# Designing a minibinder for an Enterococcaceae GNAT family acetyltransferase

The target is a GNAT family acetyltransferase from Enterococcaceae.

Target sequence: MYTLHTNDTLSLVYKDALDIRKQVFIIEQQVPSEREIDTDEKQAVHFVLYNEQQIPVATVRLLASNDNTMKVQRMAVIKDARRKGYGKILIREIESYVKETKYQKISLGAQVSACDFYRHLGYQEKGDFFWDAGIKHITMTKFIY

Starting binder: MSEEELDEAVRELEERYGQRGALRRAIYAAAQARDEARLARARRRLEREIRRLKREAPKEALEKLAEFVEAQSKRSPVGRRFLEELVERLRQ

In silico complex, binder last:
Amino acid sequence: MYTLHTNDTLSLVYKDALDIRKQVFIIEQQVPSEREIDTDEKQAVHFVLYNEQQIPVATVRLLASNDNTMKVQRMAVIKDARRKGYGKILIREIESYVKETKYQKISLGAQVSACDFYRHLGYQEKGDFFWDAGIKHITMTKFIY
Amino acid sequence: MSEEELDEAVRELEERYGQRGALRRAIYAAAQARDEARLARARRRLEREIRRLKREAPKEALEKLAEFVEAQSKRSPVGRRFLEELVERLRQ
Repeated sequence: MYTLHTNDTLSLVYKDALDIRKQVFIIEQQVPSEREIDTDEKQAVHFVLYNEQQIPVATVRLLASNDNTMKVQRMAVIKDARRKGYGKILIREIESYVKETKYQKISLGAQVSACDFYRHLGYQEKGDFFWDAGIKHITMTKFIY
Repeated sequence: MSEEELDEAVRELEERYGQRGALRRAIYAAAQARDEARLARARRRLEREIRRLKREAPKEALEKLAEFVEAQSKRSPVGRRFLEELVERLRQ
């Protein structure tokens, strides 16, 4: 099991990330493709987790929000690979990646149903609830030392 | 050769010898390894595949693979020496 990352939208790693996002967001959740794939693709760092059979099973991207903060976006695990701790592995890999950078904070918009997952990983709610695509969210942050 | 052209050349090598992206992913894993344990796992995968490719692949394809590996080695925090040695082996 291993994780790869890329900022190159021409790489195999990016294509693997898009395949996961297509399965989860476009096909399963019926997000329009023109909303799912946005203008930040080339600015983000895309992460993919591969299982022991080298199948891409989970993805997430990091996007700089300001000089101090990176946003976690597009967290997805393929349906057949859920409940195996893969989301936790990816968040830990992202935290290790950010630790090697100048950025000191990770921020994300968590669906309310995912708050316990991120809270268990040391993220804290910040601000008020908001709606995105009809689903209730809250911003969660963690400082990376 | 551009990085896009090198990526395509290695993809063709993978398809011809039945390695559906596995070779590129193993090279990336070695290049991106942050510690010796991660590097050692990636190295083990690569060694098996490289021995097979040196027996079966034409010299021209191995040279393109060497260029791809060389490009990845420049960005590697702990795998650079291993990847540079691999480049030399591919060119032998």

Every structure and binding effect described here is a computational prediction, not a measurement.

## Helix 1 and the binder's periphery

Step 1 makes the binder mutations E4R, Q19L and E49Y, and predicted affinity increases. E4 rests against target L10, which R4 only grazes, while positions 19 and 49 have no lasting contact before or after. Binder E3 also no longer sits close to the like-charged target D8. Less repulsion is a plausible explanation, though no single mutation can be credited. This design becomes the incumbent, the best so far and the basis for the next step.

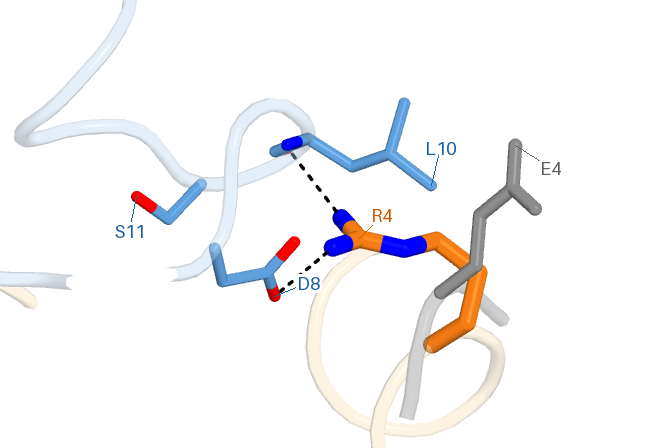
E4R near target D8, L10 and S11, with the old side chain in gray, the new one in orange and target residues in blue. Dashes in these pictures mark polar contacts in a single prediction; the discussion ignores those that don't recur across predictions.

Step 2 tries P58E and K74E, which are predicted to be tolerated, with no real change in binding. Neither position, in a loop and helix 4 respectively, engages the target, so the added acids have no evident partner. The incumbent stays.

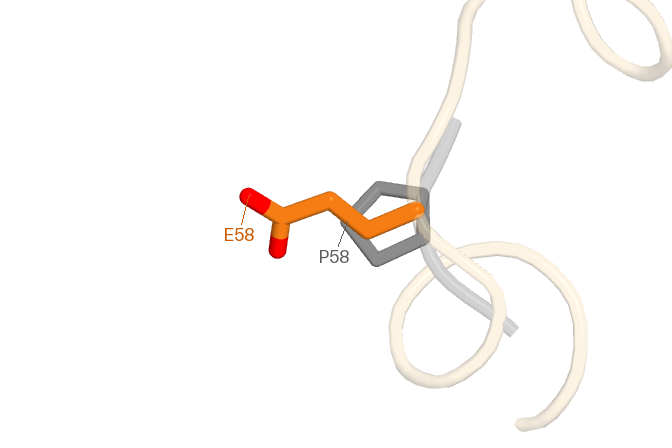
P58E, with no target residue close enough to draw.

With A61S and L86A in step 3, predicted affinity holds about level. These positions in helices 4 and 5 stay clear of the target with either side chain, and the mutations are not kept.

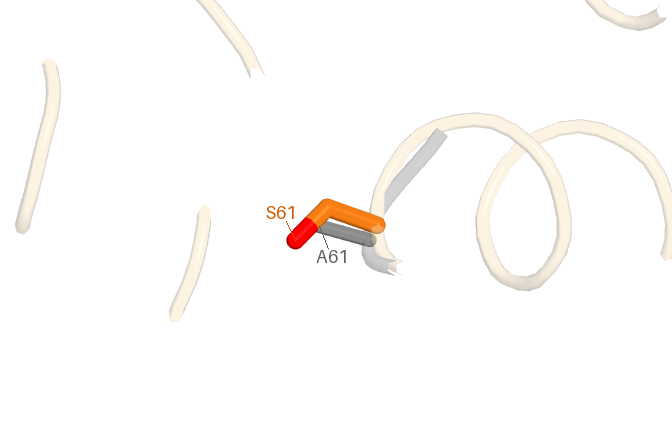
A61S, with no target residue near enough to show.

## The edge beside target Q54

Step 4 introduces A26S and A31V in helix 2, and the pair is predicted to improve binding. A26 has no steady contact, but serine's hydroxyl forms a hydrogen bond with Q54 in a target loop. Position 31 remains off the interface. The new bond is the likelier cause, although the mutations are not tested separately. Both are carried forward.

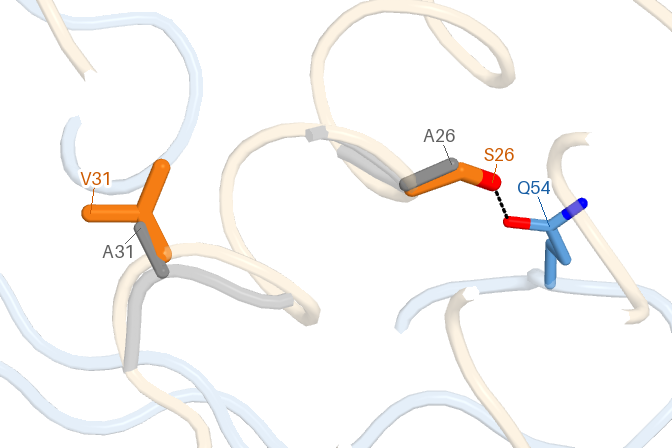
A26S and A31V, shown with target Q54.

Step 5 adds A22N and L90I, a combination expected to enhance affinity. Where A22 only brushes target Q54, the larger asparagine packs against it, while position 90 makes no contact either way. Elsewhere, binder R45 gains a salt bridge to target E52, and binder R25 loses its packing on target L4. A closer fit along the loop carrying E52 and Q54 may outweigh that loss. This is the new incumbent.

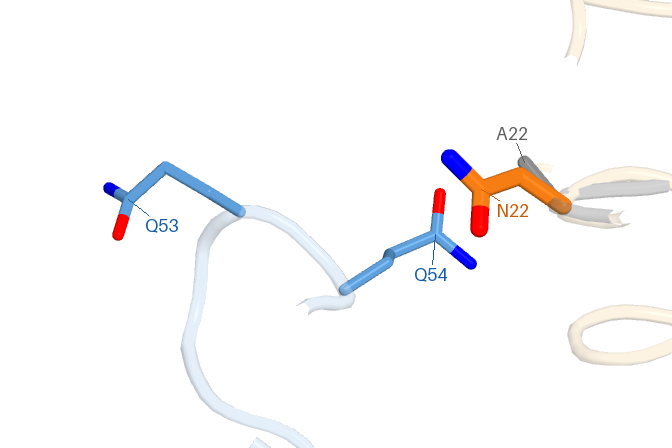
A22N beside target Q53 and Q54.

## Helix 2 and the surface around target L4 and D16

Step 6 pairs G21M with R25L, and predicted affinity decreases sharply. Binder R25 lays its long side chain across target Y2, L12 and Y50 and forms a salt bridge with target D16. Leucine, shorter and uncharged, keeps only Y50. M21 packs on target L12, which glycine hardly reaches, but that apparently cannot make up the difference. The incumbent stands.

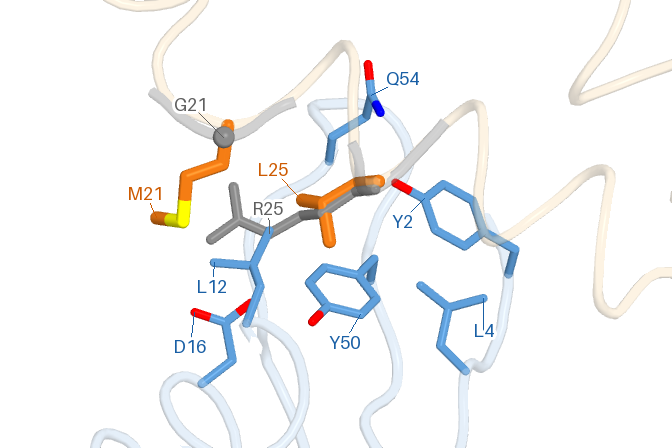
R25L and G21M with target Y2, L4, L12, D16, Y50 and Q54.

In step 7, R4K, S26L and Q32E together are predicted to be severely damaging. The variant has no reliable docked position, so only the old contacts offer clues. Binder Q32 packs against target L4 and H5 and hydrogen-bonds to H5, including its backbone. Glutamate has a similar shape but lacks the amide's ability to donate a hydrogen bond. Leucine likewise cannot reproduce the bond from S26 to target Q54, while R4 has only a glancing contact with target L10 to lose. The variant is dropped.

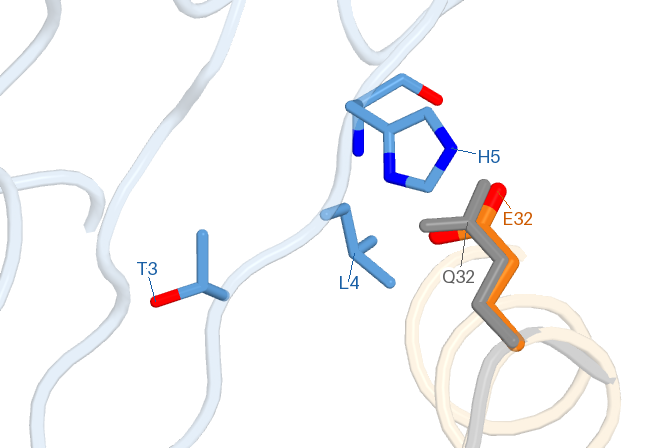
Q32E near target T3, L4 and H5, with the variant laid onto the incumbent's pose.

Step 8 makes I50V and V87A and leaves predicted affinity essentially unchanged. Both trim hydrophobic side chains, in helices 3 and 5, that have no stable contact with the target. Neither is retained.

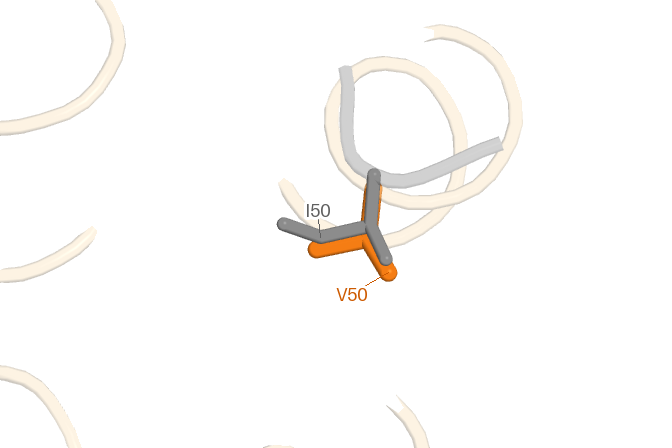
I50V, with no target residue within drawing range.

R25Y and A29Q, in step 9, are predicted to impair binding greatly. Y25 still packs on target L12 and Y50, but it loses target Y2 and meets D16 with packing and a neutral hydrogen bond instead of a salt bridge. Q29 lies against target Y2, as alanine does. Binder N22 gains a hydrogen bond to target Q54, but binder S26 loses its own, and binder R45 lets go of target Y2 and E52. The lost charge pairing and the disturbed neighbors may both matter, and the incumbent remains.

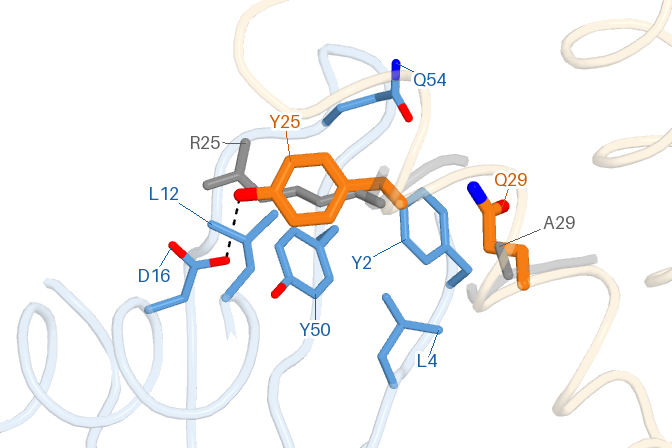
R25Y and A29Q among target Y2, L4, L12, D16, Y50 and Q54.

Step 10 combines G21I with Y28N and is expected to reduce affinity heavily. No dependable complex emerges. In the incumbent, the ring of Y28 covers target L4 and V13, a hydrophobic patch that a small, polar asparagine would probably cover poorly. A branched residue in place of loop glycine 21 could also strain the entry to helix 2. Both mutations are discarded.

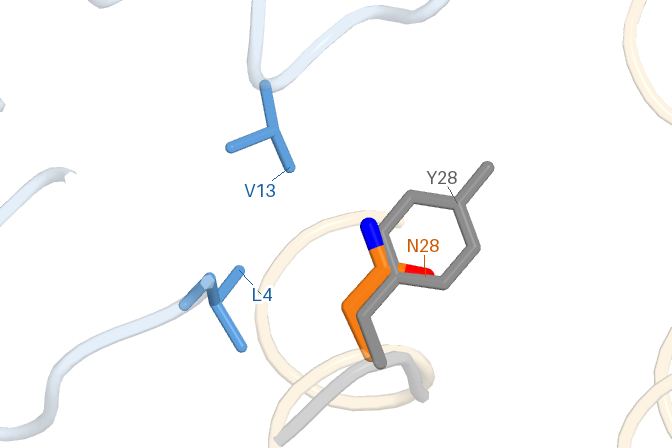
Y28N by target L4 and V13, with the variant placed on the incumbent's pose.

## The flanks of helix 2, around target Y2 and Q54

For step 11, N22E and S26V, predicted affinity decreases. E22 packs against target Q54 as asparagine does, but valine has no hydroxyl and only skims target Y2 and Q54. Binder R45 also comes away from target Y2. Losing the serine's hydrogen bond fits the result, though the new charge at 22 may contribute. N22 and S26 stay.

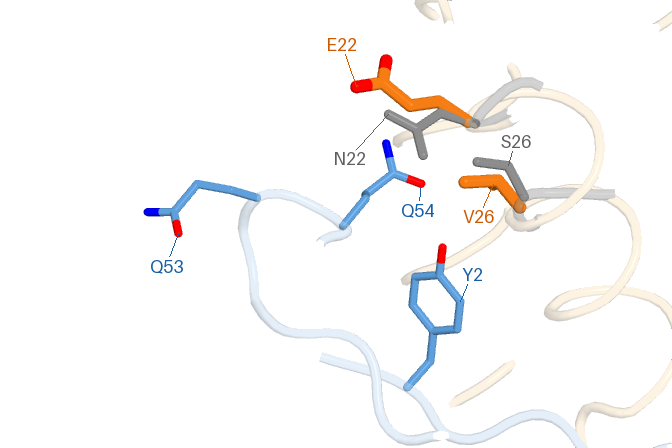
N22E and S26V with target Y2, Q53 and Q54.

Step 12 brings in G21F and A29V, which are predicted to be highly damaging. Locally, contacts grow: F21 packs on target L12, and V29 reaches target L4 as well as Y2. But binder R25 loses target L12, binder S26 loses its bond to target Q54, and binder R45 loses target Y2. R25 does gain a hydrogen bond to the target's Q54 backbone. The extra bulk seems to displace better interactions than it creates, and the incumbent is kept.

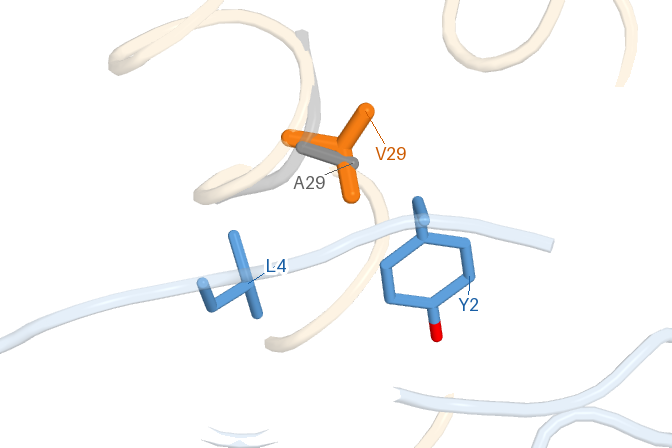
A29V next to target Y2 and L4.

## The center of the interface and helix 3

With Y28L and Q32S in step 13, predicted affinity falls steeply. The binder's placement becomes too uncertain to read new contacts. Leucine is hydrophobic but offers less surface than tyrosine for target L4 and V13, and serine is probably too short to replace glutamine's bonds to target H5. Either could be responsible, and neither is kept.

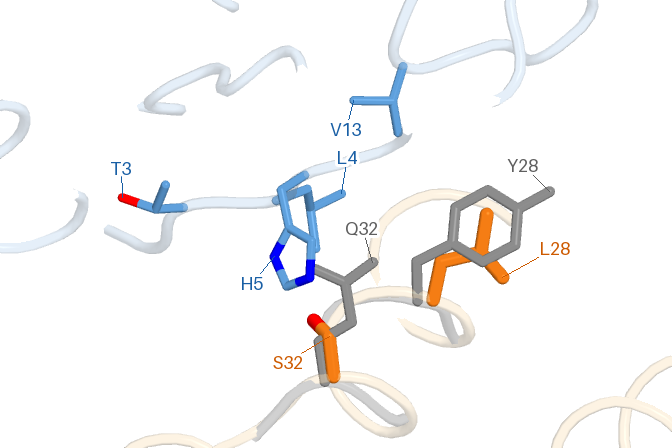
Y28L and Q32S near target T3, L4, H5 and V13, with the variant overlaid on the incumbent's pose.

Step 14 makes R24K and R25K, and these are expected to reduce affinity substantially. Although charge is preserved, the binder docks differently. Position 24 gives up target L12 for faint contacts with target Y2, L4 and Q54. K25 packs only on target L4, with no salt bridge to D16. This suggests that arginine's reach and flat guanidinium group matter at one or both positions, so the arginines remain.

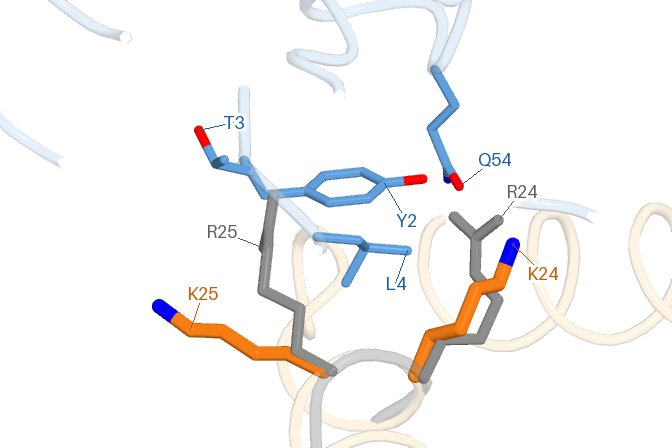
R24K and R25K with target Y2, T3, L4 and Q54, the old binder laid onto the new pose.

G21S, Y28R and R45Y make up step 15 and are predicted to impair binding severely. No trustworthy binding mode is found. Y28R would put a charged side chain over hydrophobic target L4 and V13. R45Y, in helix 3, replaces an arginine that packs on target Y2 and Q54 and pairs with target E52, a salt bridge tyrosine cannot form. The share due to G21S is unknown. The incumbent is unchanged.

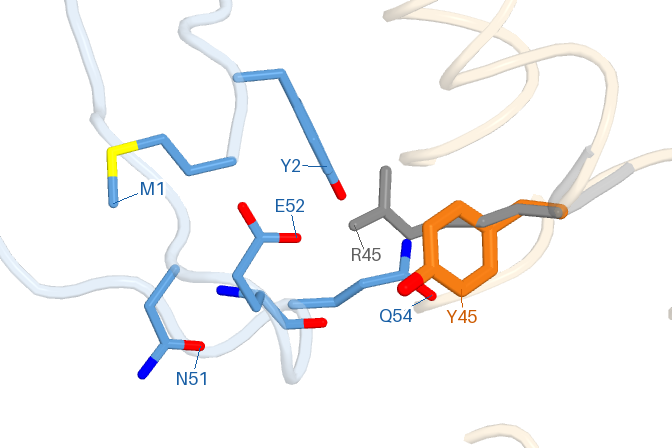
R45Y near target M1, Y2, N51, E52 and Q54, with the variant set onto the incumbent's pose.

Step 16 tries N22S, R25M and A29Y, and predicted affinity drops a long way. The modeled complex is unreliable, so the explanation rests on the incumbent's contacts. Methionine cannot form R25's salt bridge with target D16, serine offers less than N22 to pack on target Q54, and tyrosine may not fit where A29 meets target Y2. These mutations are rejected.

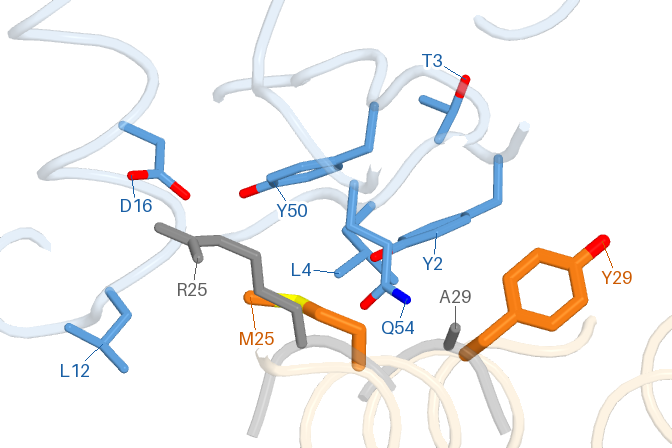
R25M and A29Y with target Y2, T3, L4, L12, D16, Y50 and Q54.

## What the target wants from a binder

The best design is the incumbent from step 5, carrying E4R, Q19L, A22N, A26S, A31V, E49Y and L90I. Its interface is modeled with confidence, and its predicted affinity is far above that of the starting binder.

Final binder: MSERELDEAVRELEERYGLRGNLRRSIYAAVQARDEARLARARRRLERYIRRLKREAPKEALEKLAEFVEAQSKRSPVGRRFLEELVERIRQ

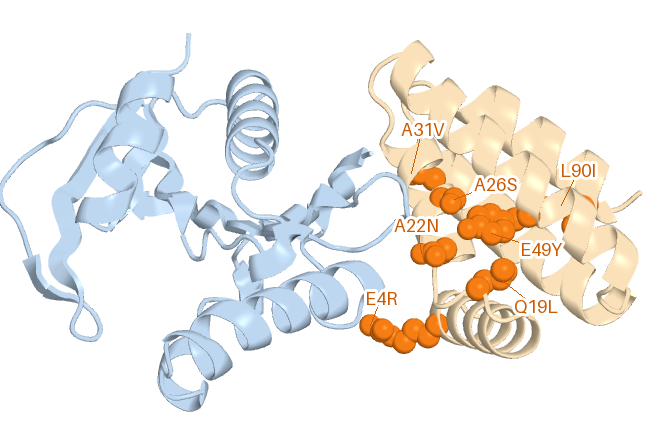
The final complex, with the target in pale blue, the binder in pale orange and side chains that differ from the start as orange spheres.

The predictions favor an interface carried by binder helix 2. They favor arginine at 25, to pair with target D16 while packing on Y2, L12 and Y50, and arginine at 24 against target L12. Position 28 appears to need a large aromatic over target L4 and V13, and position 32 a long, neutral amide for target H5.

At the edge, the favored design surrounds target Q54 with polar binder residues: N22 packs against it, while S26 and Y49 hydrogen-bond to it. Positive charges meet nearby acids, with binder R45 pairing with target E52, and binder R34 and R38 with target E93.

The predictions argue against enlarging binder G21 or A29, removing the hydroxyl at 26, or replacing R25, Y28 or Q32, even with similar residues. Since mutations always come in groups, these are inferences about each position. Changes confined to positions away from the target make little predicted difference.